# Designing a minibinder against phosphoglycerate mutase

The target is the 2,3-diphosphoglycerate-dependent phosphoglycerate mutase from Eubacteriales.

Target sequence: MKLYVTRHGQTQYNIEVRICGRANVRLTEKGISQAHELAQSMQDTDVDLIISSPLVRAKETADIVGAAIGVPVEVDDRLAERDYGVIDGTYEGTPGFMEQWVQFGYQYPEGESLLKVVQRVYNFLDDIKQRYADKKVMVISHGGVCRVINSYFESLDNEDFFKFNLGNCKVLQYDL

Starting binder sequence: QEDFEEAKERLMERYEEEREALYEELMETDDDEEKEDLAEELDELKGEFAGELFRLIQEHQRRRGRDGMRRR

Here is the predicted structure of the unmutated complex.
């Protein structure tokens, strides 16, 4: 199957450099514009369906794209961004954040570890590989999830894993 | 061991300094296009420093492994 992976459009938390996990932040006007540009770029790809994170910023992006290219949008909870728990919405520059962020097993209070994100995202990928074997699927999710999806397809050391960055509404393509 | 903690502290201080400079620029500009560029630079900076932190940790662990083997 063919897999297209993208990150939701810009939100206010992206501009404010806030940790954006499960907080249900909406797209900015620029984020909406990015979603329309993404939709235009997907017109010729013959995507069969879109699978979106349940979070509003991803769902809004998916709905704009789905309406424009004429395909159904489904939601899968396994595509939600990492749950940062009690630190969600705080400034990323808070001391200690980076040291915790690079630890695969660290679980933020009331949140989840990166290992948990890998577990649910890899489970999702294995599932859609079986369910949509001959389909072209577009996934709309978040920066952290897109990094995890990339690691399913690419052999990376830890440095390259964390250096991975996918811009808002930018698209990567994989053979799954 | 003592060099690792000092090196890590210097690395994180560098990251903190560079991040704050970009964040200050982002908060001072009224240009939406410039805001977008600066936000992207902050994401890239985070990834680069995370990668450097892992490299430093790996070097520290490799040195501890060599020291342990020499004692055996």
């Amino acid at each position: 199957m063919k897999l297209y992976v993208t990150r939701h459009g810009q939100t206010q938390y992206n501009i404010e450099v806030r940790i954006c996990g499960r907080a249900n932040v909406r797209l900015t006007e620029k984020g909406i514009s990015q979603a329309h540009e993404l939709a235009q770029s997907m017109q010729d790809t013959d995507v069969d369906l879109i699978i979106s994170s349940p979070l509003v910023r991803a769902k809004e992006t998916a709905d704009i794209v789905g309406a424009a290219i004429g395909v159904p949008v489904e939601v899968d909870d396994r595509l939600a961004e990492r749950d940062y728990g009690v630190i969600d919405g705080t400034y990323e520059g808070t001391p200690g954040f980076m040291e915790q962020w690079v630890q695969f097993g660290y679980q933020y209070p009331e949140g989840e570890s990166l290992l948990k994100v890998v577990q649910r995202v890899y489970n999702f990928l294995d599932d859609i590989k079986q369910r949509y074997a001959d389909k072209k699927v577009m996934v709309i999710s978040h920066g952290g999830v897109c990094r995890v999806i990339n690691s399913y397809f690419e052999s990376l050391d830890n440095e390259d894993f964390f250096k991975f960055n996918l811009g808002n509404c930018k698209v990567l393509q994989y053979d799954l | 061991q003592e060099d690792f903690e000092e090196a890590k502290e210097r690395l994180m201080e560098r990251y903190e300094e560079e991040r704050e400079a970009l964040y200050e620029e982002l908060m001072e500009t009224d240009d939406d296009e410039e805001k977008e560029d600066l936000a992207e630079e902050l994401d890239e900076l985070k990834g680069e420093f995370a990668g450097e932190l892992f490299r430093l940790i790996q070097e520290h662990q490799r040195r501890r492994g060599r020291d342990g083997m020499r004692r055996r």

All structures and outcomes here are computed predictions that no experiment has verified.

## Variant 1

Problem: In the binder's first helix, R19 rests against target G93 and L26 against target I15. Is mutating R to Q at position 19 and L to V at position 26 likely to harm binding?

Solution: No, it is likely neutral, and the starting sequence remains the working design. Both shorter side chains only graze the target, while binder L42 gains contact with target V17, which may help compensate.

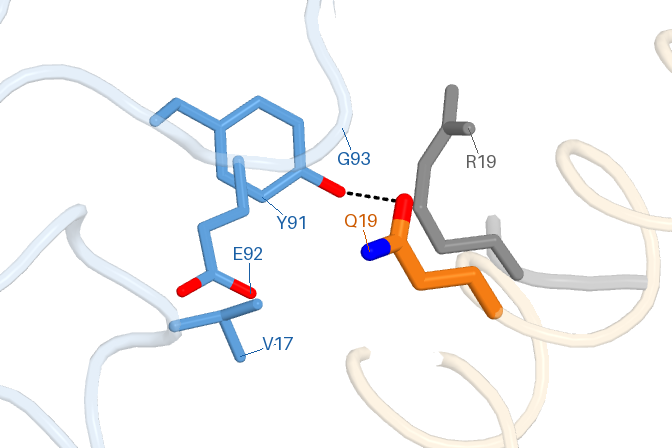
R to Q at position 19 near target V17, Y91, E92 and G93, with the old side chain gray, the new one orange and target residues blue. Dashes in these pictures mark polar contacts in a single prediction; the text follows the consensus of the predictions, so the two can differ.

## Variant 2

Problem: In the second helix, binder K46 forms a salt bridge with target E92 and touches M98 and W101; binder G51 brushes target E159 and F162. Are K to N at position 46 and G to W at position 51 tolerated without loss of predicted affinity?

Solution: Yes, predicted affinity is about unchanged, and the working design stands. Asparagine hydrogen-bonds to target E92, and tryptophan covers target N158, E159, F162 and K163. That added surface may be offset by the salt bridges lost from binder K46 and R55.

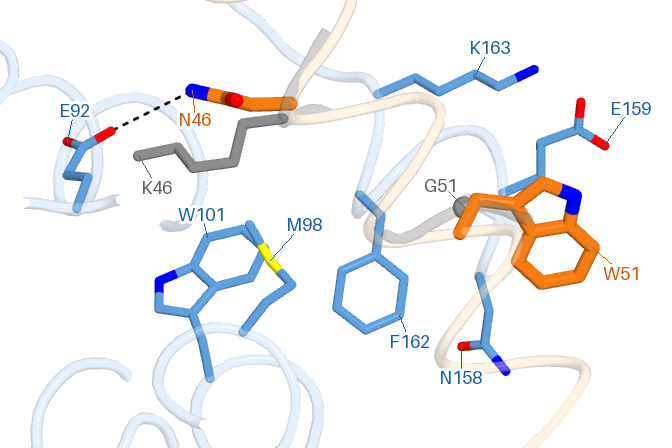
K to N at position 46 and G to W at position 51, with target E92, W101, E159 and F162.

## Variant 3

Problem: Binder Y15 lies against target M98, and binder K46 contacts target E92, M98 and W101. Will Y to R at position 15 and K to A at position 46 let the modelled binder engage more strongly?

Solution: No, it is predicted to engage less strongly, so neither mutation is kept. The binder cannot be placed reliably, leaving its new contacts unknown. Removing both side chains from around target M98 plausibly costs hydrophobic packing.

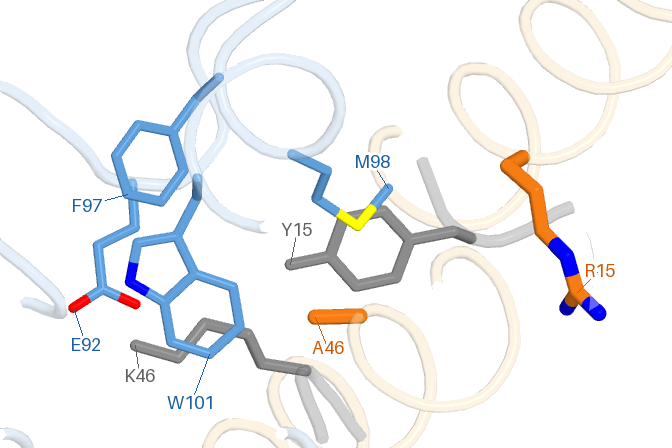
K to A at position 46 and Y to R at position 15, with target E92, F97, M98 and W101.

## Variant 4

Problem: Binder R19 touches target G93, while binder A39, in the second helix, scarcely reaches target N14. Is predicted binding diminished by R to F at position 19 and A to R at position 39?

Solution: No; predicted binding is greatly enhanced, and this variant becomes the working design. Phenylalanine settles against target V17, Y91, E92 and G93. Arginine lies along target N14, hydrogen-bonds to its backbone and forms a salt bridge with target E92. A ring seems to suit the partly hydrophobic patch, and a long cation the nearby acid, but their contributions cannot be separated.

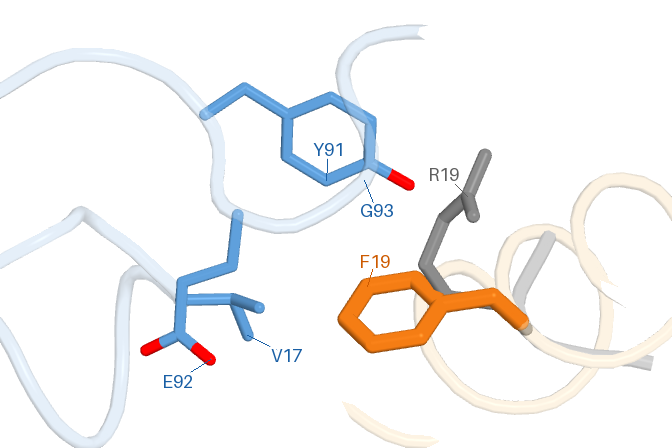
R to F at position 19, with target V17, Y91, E92 and G93.

## Variant 5

Problem: Binder E16, in the first helix, touches target P95; binder F54, in the second, meets target V102, N158 and F162. Would E to Y at position 16 and F to A at position 54 disrupt predicted binding?

Solution: No, they enhance predicted binding, and both join the working design. Tyrosine lies along the target loop at G93, T94 and P95, hydrogen-bonding to target E99 and the backbone of G96, F97 and M98. Alanine retains contact with target N158 and F162. Tyrosine's combination of ring and hydroxyl is an attractive explanation, though neither mutation is tested alone.

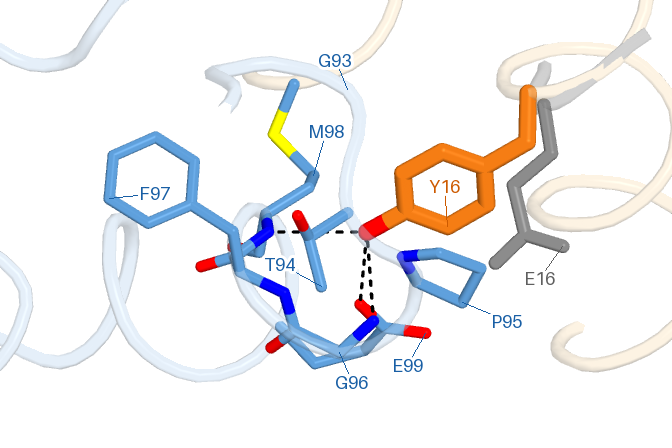
E to Y at position 16, with target residues G93 through E99.

## Variant 6

Problem: In the first helix, binder L26 and M27 lean on target I15 and E16, respectively. Are L to P at position 26 and M to L at position 27 likely to harm binding?

Solution: Yes, they are likely very harmful, and both are discarded. Neither new residue keeps a stable hold on the target, and the salt bridge from binder E33 to target K30 disappears. Proline lacks the backbone amide hydrogen a helix needs, so local distortion is a reasonable inference.

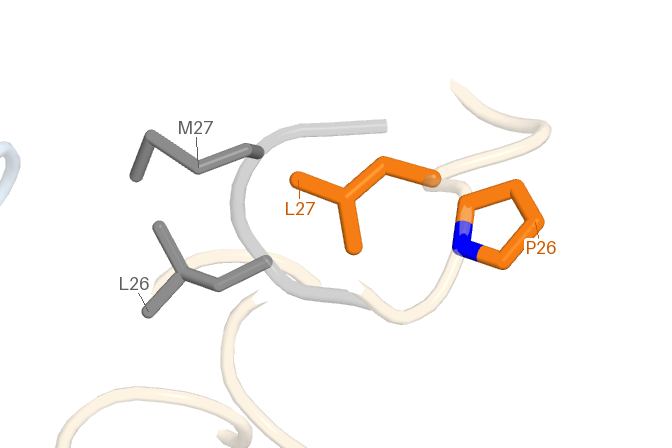
M to L at position 27 and L to P at position 26, with the old binder overlaid on the new pose.

## Variant 7

Problem: Binder K46 now sits against target M98 and W101, and binder G47 skims target F162, K163 and N165. Are K to F at position 46 and G to F at position 47 tolerated without loss of computed affinity?

Solution: Yes, computed affinity hardly moves, and neither is adopted. Binder F46 contacts target F97, M98 and W101, while binder F47 reaches target W101, R147, K163 and N165. However, binder Y16 loses hydrogen bonds to the backbone of target F97 and M98, perhaps cancelling the gain.

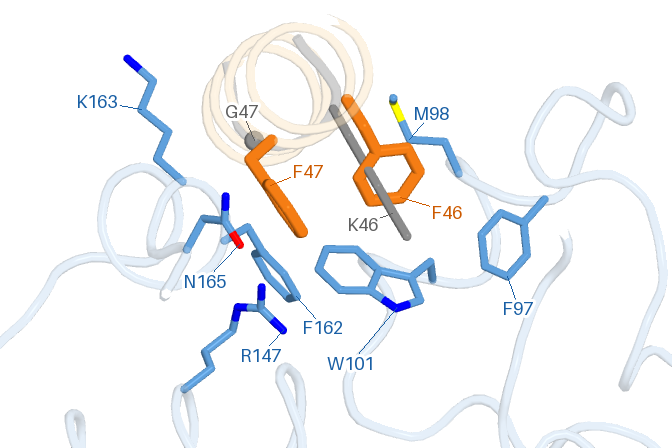
G to F at position 47 and K to F at position 46, with target F97, M98, W101, R147, K163 and N165.

## Variant 8

Problem: Binder L42 touches target V17, and binder G47 lies near target F162, K163 and N165. Will L to M at position 42 and G to F at position 47 strengthen modelled engagement?

Solution: No, engagement is predicted to be about as strong, so the working design stays. Methionine keeps the contact with target V17, and phenylalanine again reaches target W101, R147, K163 and N165. Lost contacts with target N14, I15 and K30 may balance the extra packing.

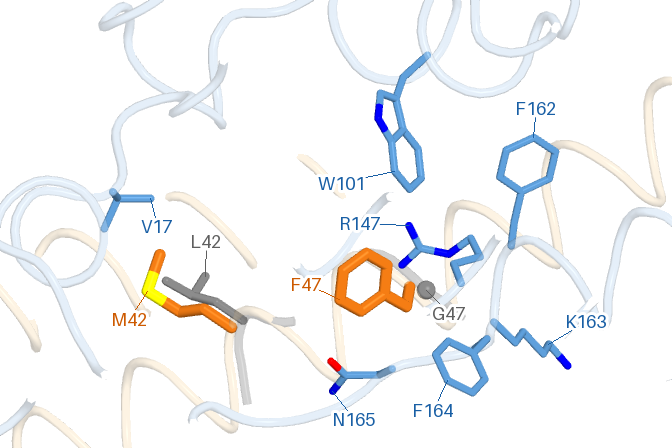
G to F at position 47 and L to M at position 42, with target V17, W101, R147, K163 and N165.

## Variant 9

Problem: Binder R39 links target N14 and E92, whereas binder G47 makes only glancing contact around target K163. Is computed binding diminished by R to N at position 39 and G to I at position 47?

Solution: No, computed binding is essentially undiminished, though neither mutation is kept. Asparagine gives up arginine's hydrogen bond and salt bridge, while isoleucine meets target K163 and N165. Either the new packing compensates, or arginine matters less than its contacts suggest.

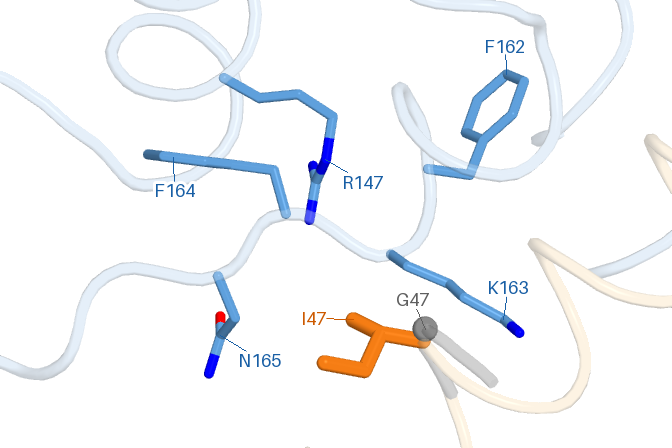
G to I at position 47, with target R147, F162, K163, F164 and N165.

## Variant 10

Problem: Binder F19 nestles among target V17, Y91, E92 and G93, and binder E48 grazes target K163. Would F to V at position 19 and E to N at position 48 disrupt modelled binding?

Solution: No, modelled binding looks undisturbed, and the working design is retained. Valine only brushes target Y91 and G93, and asparagine remains marginal at target K163. The contacts do not explain why losing the ring costs so little.

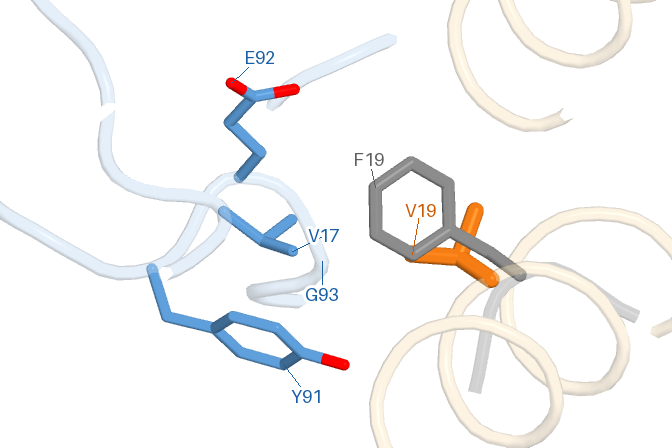
F to V at position 19, with target V17, Y91, E92 and G93.

## Variant 11

Problem: In the second helix, binder E48 hardly meets target K163, while binder L53 fits against target M98, E99 and V102. Are E to F at position 48 and L to K at position 53 likely to harm binding?

Solution: Yes, they are likely harmful and are dropped. Phenylalanine finds no new partner, lysine only skims target E99 and V102, and binder A50 loses contact with target M98. A charge probably suits this largely hydrophobic patch less than leucine does, although the ring at position 48 may share the blame.

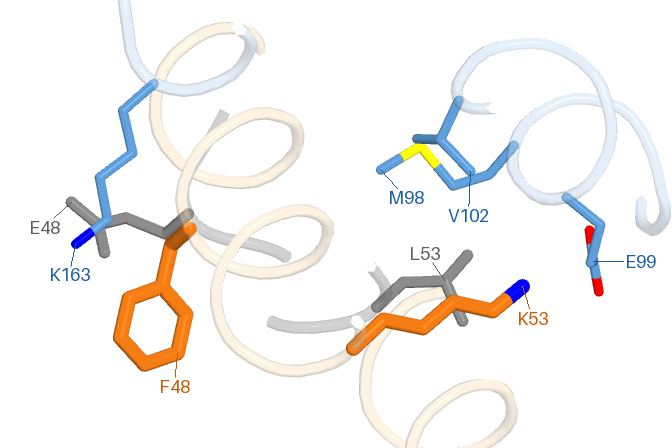
L to K at position 53 and E to F at position 48, with target M98, E99, V102 and K163.

## Variant 12

Problem: Binder L26 touches target I15, and binder A50 tucks against target M98, W101 and F162. Are L to V at position 26 and A to H at position 50 tolerated without loss of predicted affinity?

Solution: No, predicted affinity falls sharply, and the variant is set aside. Valine has no lasting contact. Histidine adds target V102 to alanine's partners, but binder M12 loses target M98 and binder Y16 loses hydrogen bonds to the target backbone. Since the same valine is tolerated in variant 1, crowding by histidine is the likelier cause.

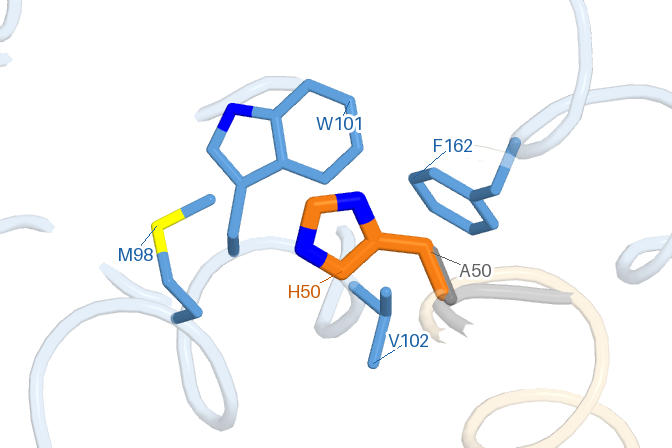
A to H at position 50, with target M98, W101, V102 and F162.

## Variant 13

Problem: Binder E33 forms a salt bridge with target K30, and farther along the second helix, binder R55 rests on target E159. Will E to D at position 33 and R to F at position 55 let the modelled binder engage more strongly?

Solution: No, it is expected to engage about as strongly, and neither is carried forward. Aspartate preserves the salt bridge, suggesting that either acid serves. Phenylalanine scarcely reaches target E159, so that contact may contribute little.

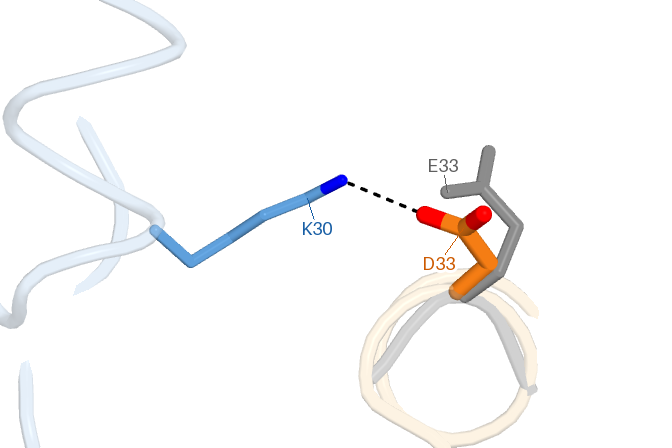
E to D at position 33, with target K30.

## Variant 14

Problem: In the first helix, binder E20 brushes target Y91 and binder L26 contacts target I15. Is predicted binding diminished by E to P at position 20 and L to I at position 26?

Solution: No, predicted binding is about the same, and the working design stands. Proline grazes target Y91, and isoleucine grazes target I15 and V17. Binder K35 picks up target I15, possibly compensating. The cost of a helical proline apparently depends on where it falls.

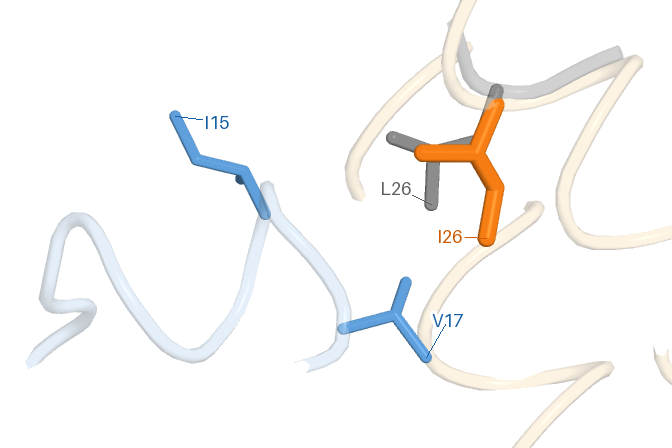
L to I at position 26, with target I15 and V17.

## Variant 15

Problem: Binder E36 hydrogen-bonds to target Q34. Binder D43 pairs with target R7 and makes a backbone hydrogen bond with target N165, but sits near the like-charged target E92. Would E to T at position 36 and D to H at position 43 disrupt computed binding?

Solution: Yes, computed binding weakens, so both are rejected. Threonine hydrogen-bonds to target K30 and histidine to target N165, but the salt bridges to target R7 and K30 vanish. The new bonds probably cannot replace those charge pairs.

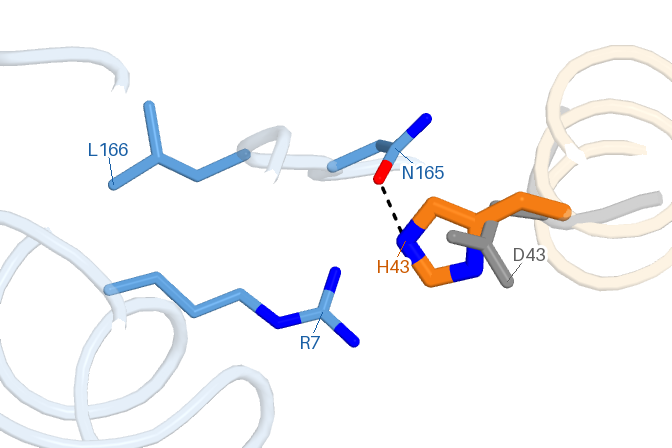
D to H at position 43, with target R7, N165 and L166.

## Variant 16

Problem: Binder E48 and G51 both lightly touch target K163, with G51 also near target E159 and F162. Are E to W at position 48 and G to Y at position 51 likely to harm binding?

Solution: Yes, they are likely harmful, and neither is kept. Tyrosine lies against target E159, which tryptophan only brushes. In the first helix, binder M12, F19 and L26 lose contact with target M98, V17 and I15, respectively, suggesting that the two rings together shift the binder.

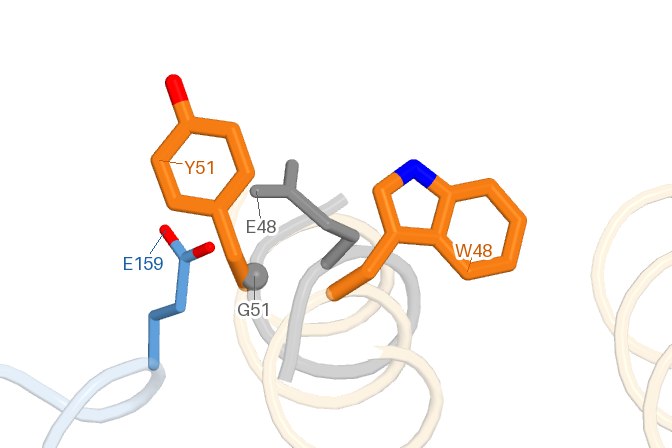
G to Y at position 51 and E to W at position 48 near target E159, with the old binder overlaid on the new pose.

## Variant 17

Problem: Binder K46 meets target M98 and W101, and binder A54 meets target N158 and F162. Are K to H at position 46 and A to V at position 54 tolerated without loss of modelled affinity?

Solution: Yes, modelled affinity is about level, leaving the working design in place. Histidine adds target F97 and valine adds target V102. As in variant 7, a ring at position 46 accompanies lost hydrogen bonds between binder Y16 and the target backbone, which may offset the gains.

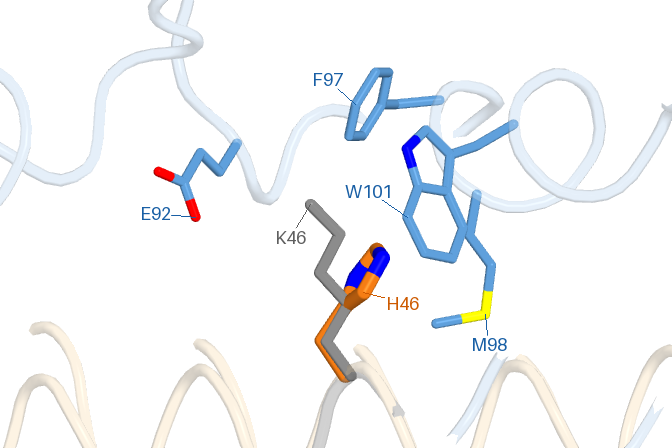
K to H at position 46, with target E92, F97, M98 and W101.

## Variant 18

Problem: Binder E20 and E44 make faint contact with target Y91 and N165, respectively. Will E to Q at position 20 and E to D at position 44 strengthen predicted engagement?

Solution: No, predicted engagement is about as strong, and neither is adopted. Glutamine hydrogen-bonds to target Y91, while aspartate still only skims target N165. The new bond may simply replace one with water.

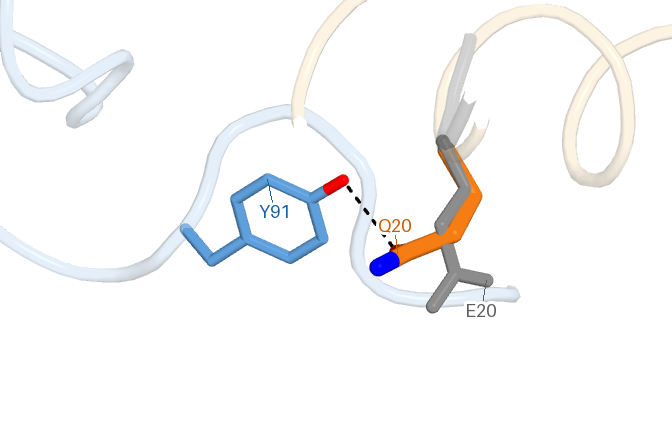
E to Q at position 20, with target Y91.

## What this target wants from a binder

The best design overall is variant 5, predicted to bind far better than the start, with a confidently modelled interface. It carries E to Y at position 16, R to F at position 19, A to R at position 39 and F to A at position 54.

Final binder sequence: QEDFEEAKERLMERYYEEFEALYEELMETDDDEEKEDLREELDELKGEFAGELARLIQEHQRRRGRDGMRRR

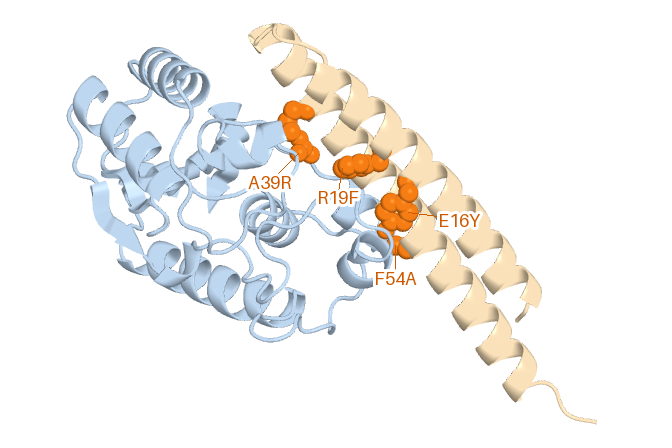
The final complex, with the target pale blue, the binder pale orange and side chains that differ from the start as orange spheres.

On the binder's first helix, the predictions favor tyrosine at position 16, where it can both cover and hydrogen-bond to the target stretch from G93 to E99. Binder M12 and Y15 supply hydrophobic contact with target M98, while binder F19 and Y23 cover target V17 and Y91.

On the second helix, they favor a small residue at position 50 and a hydrophobic one at 53, facing target M98 and its neighbors; alanine suffices at 54. Acids at binder positions 33, 36 and 43 complement target K30, Q34 and R7, and binder R39 reaches target N14 and E92. Binder F19 and R39 bring a large predicted gain together, yet each can be replaced in a later variant with little change.

The predictions argue against proline at binder position 26, bulk at 50, lysine at 53, large rings at 48 and removing the acids at 36 and 43 together, though each warning rests on paired mutations. Extra packing at positions 46, 47 or 51 brings no clear predicted benefit, perhaps because it comes at the expense of contacts elsewhere.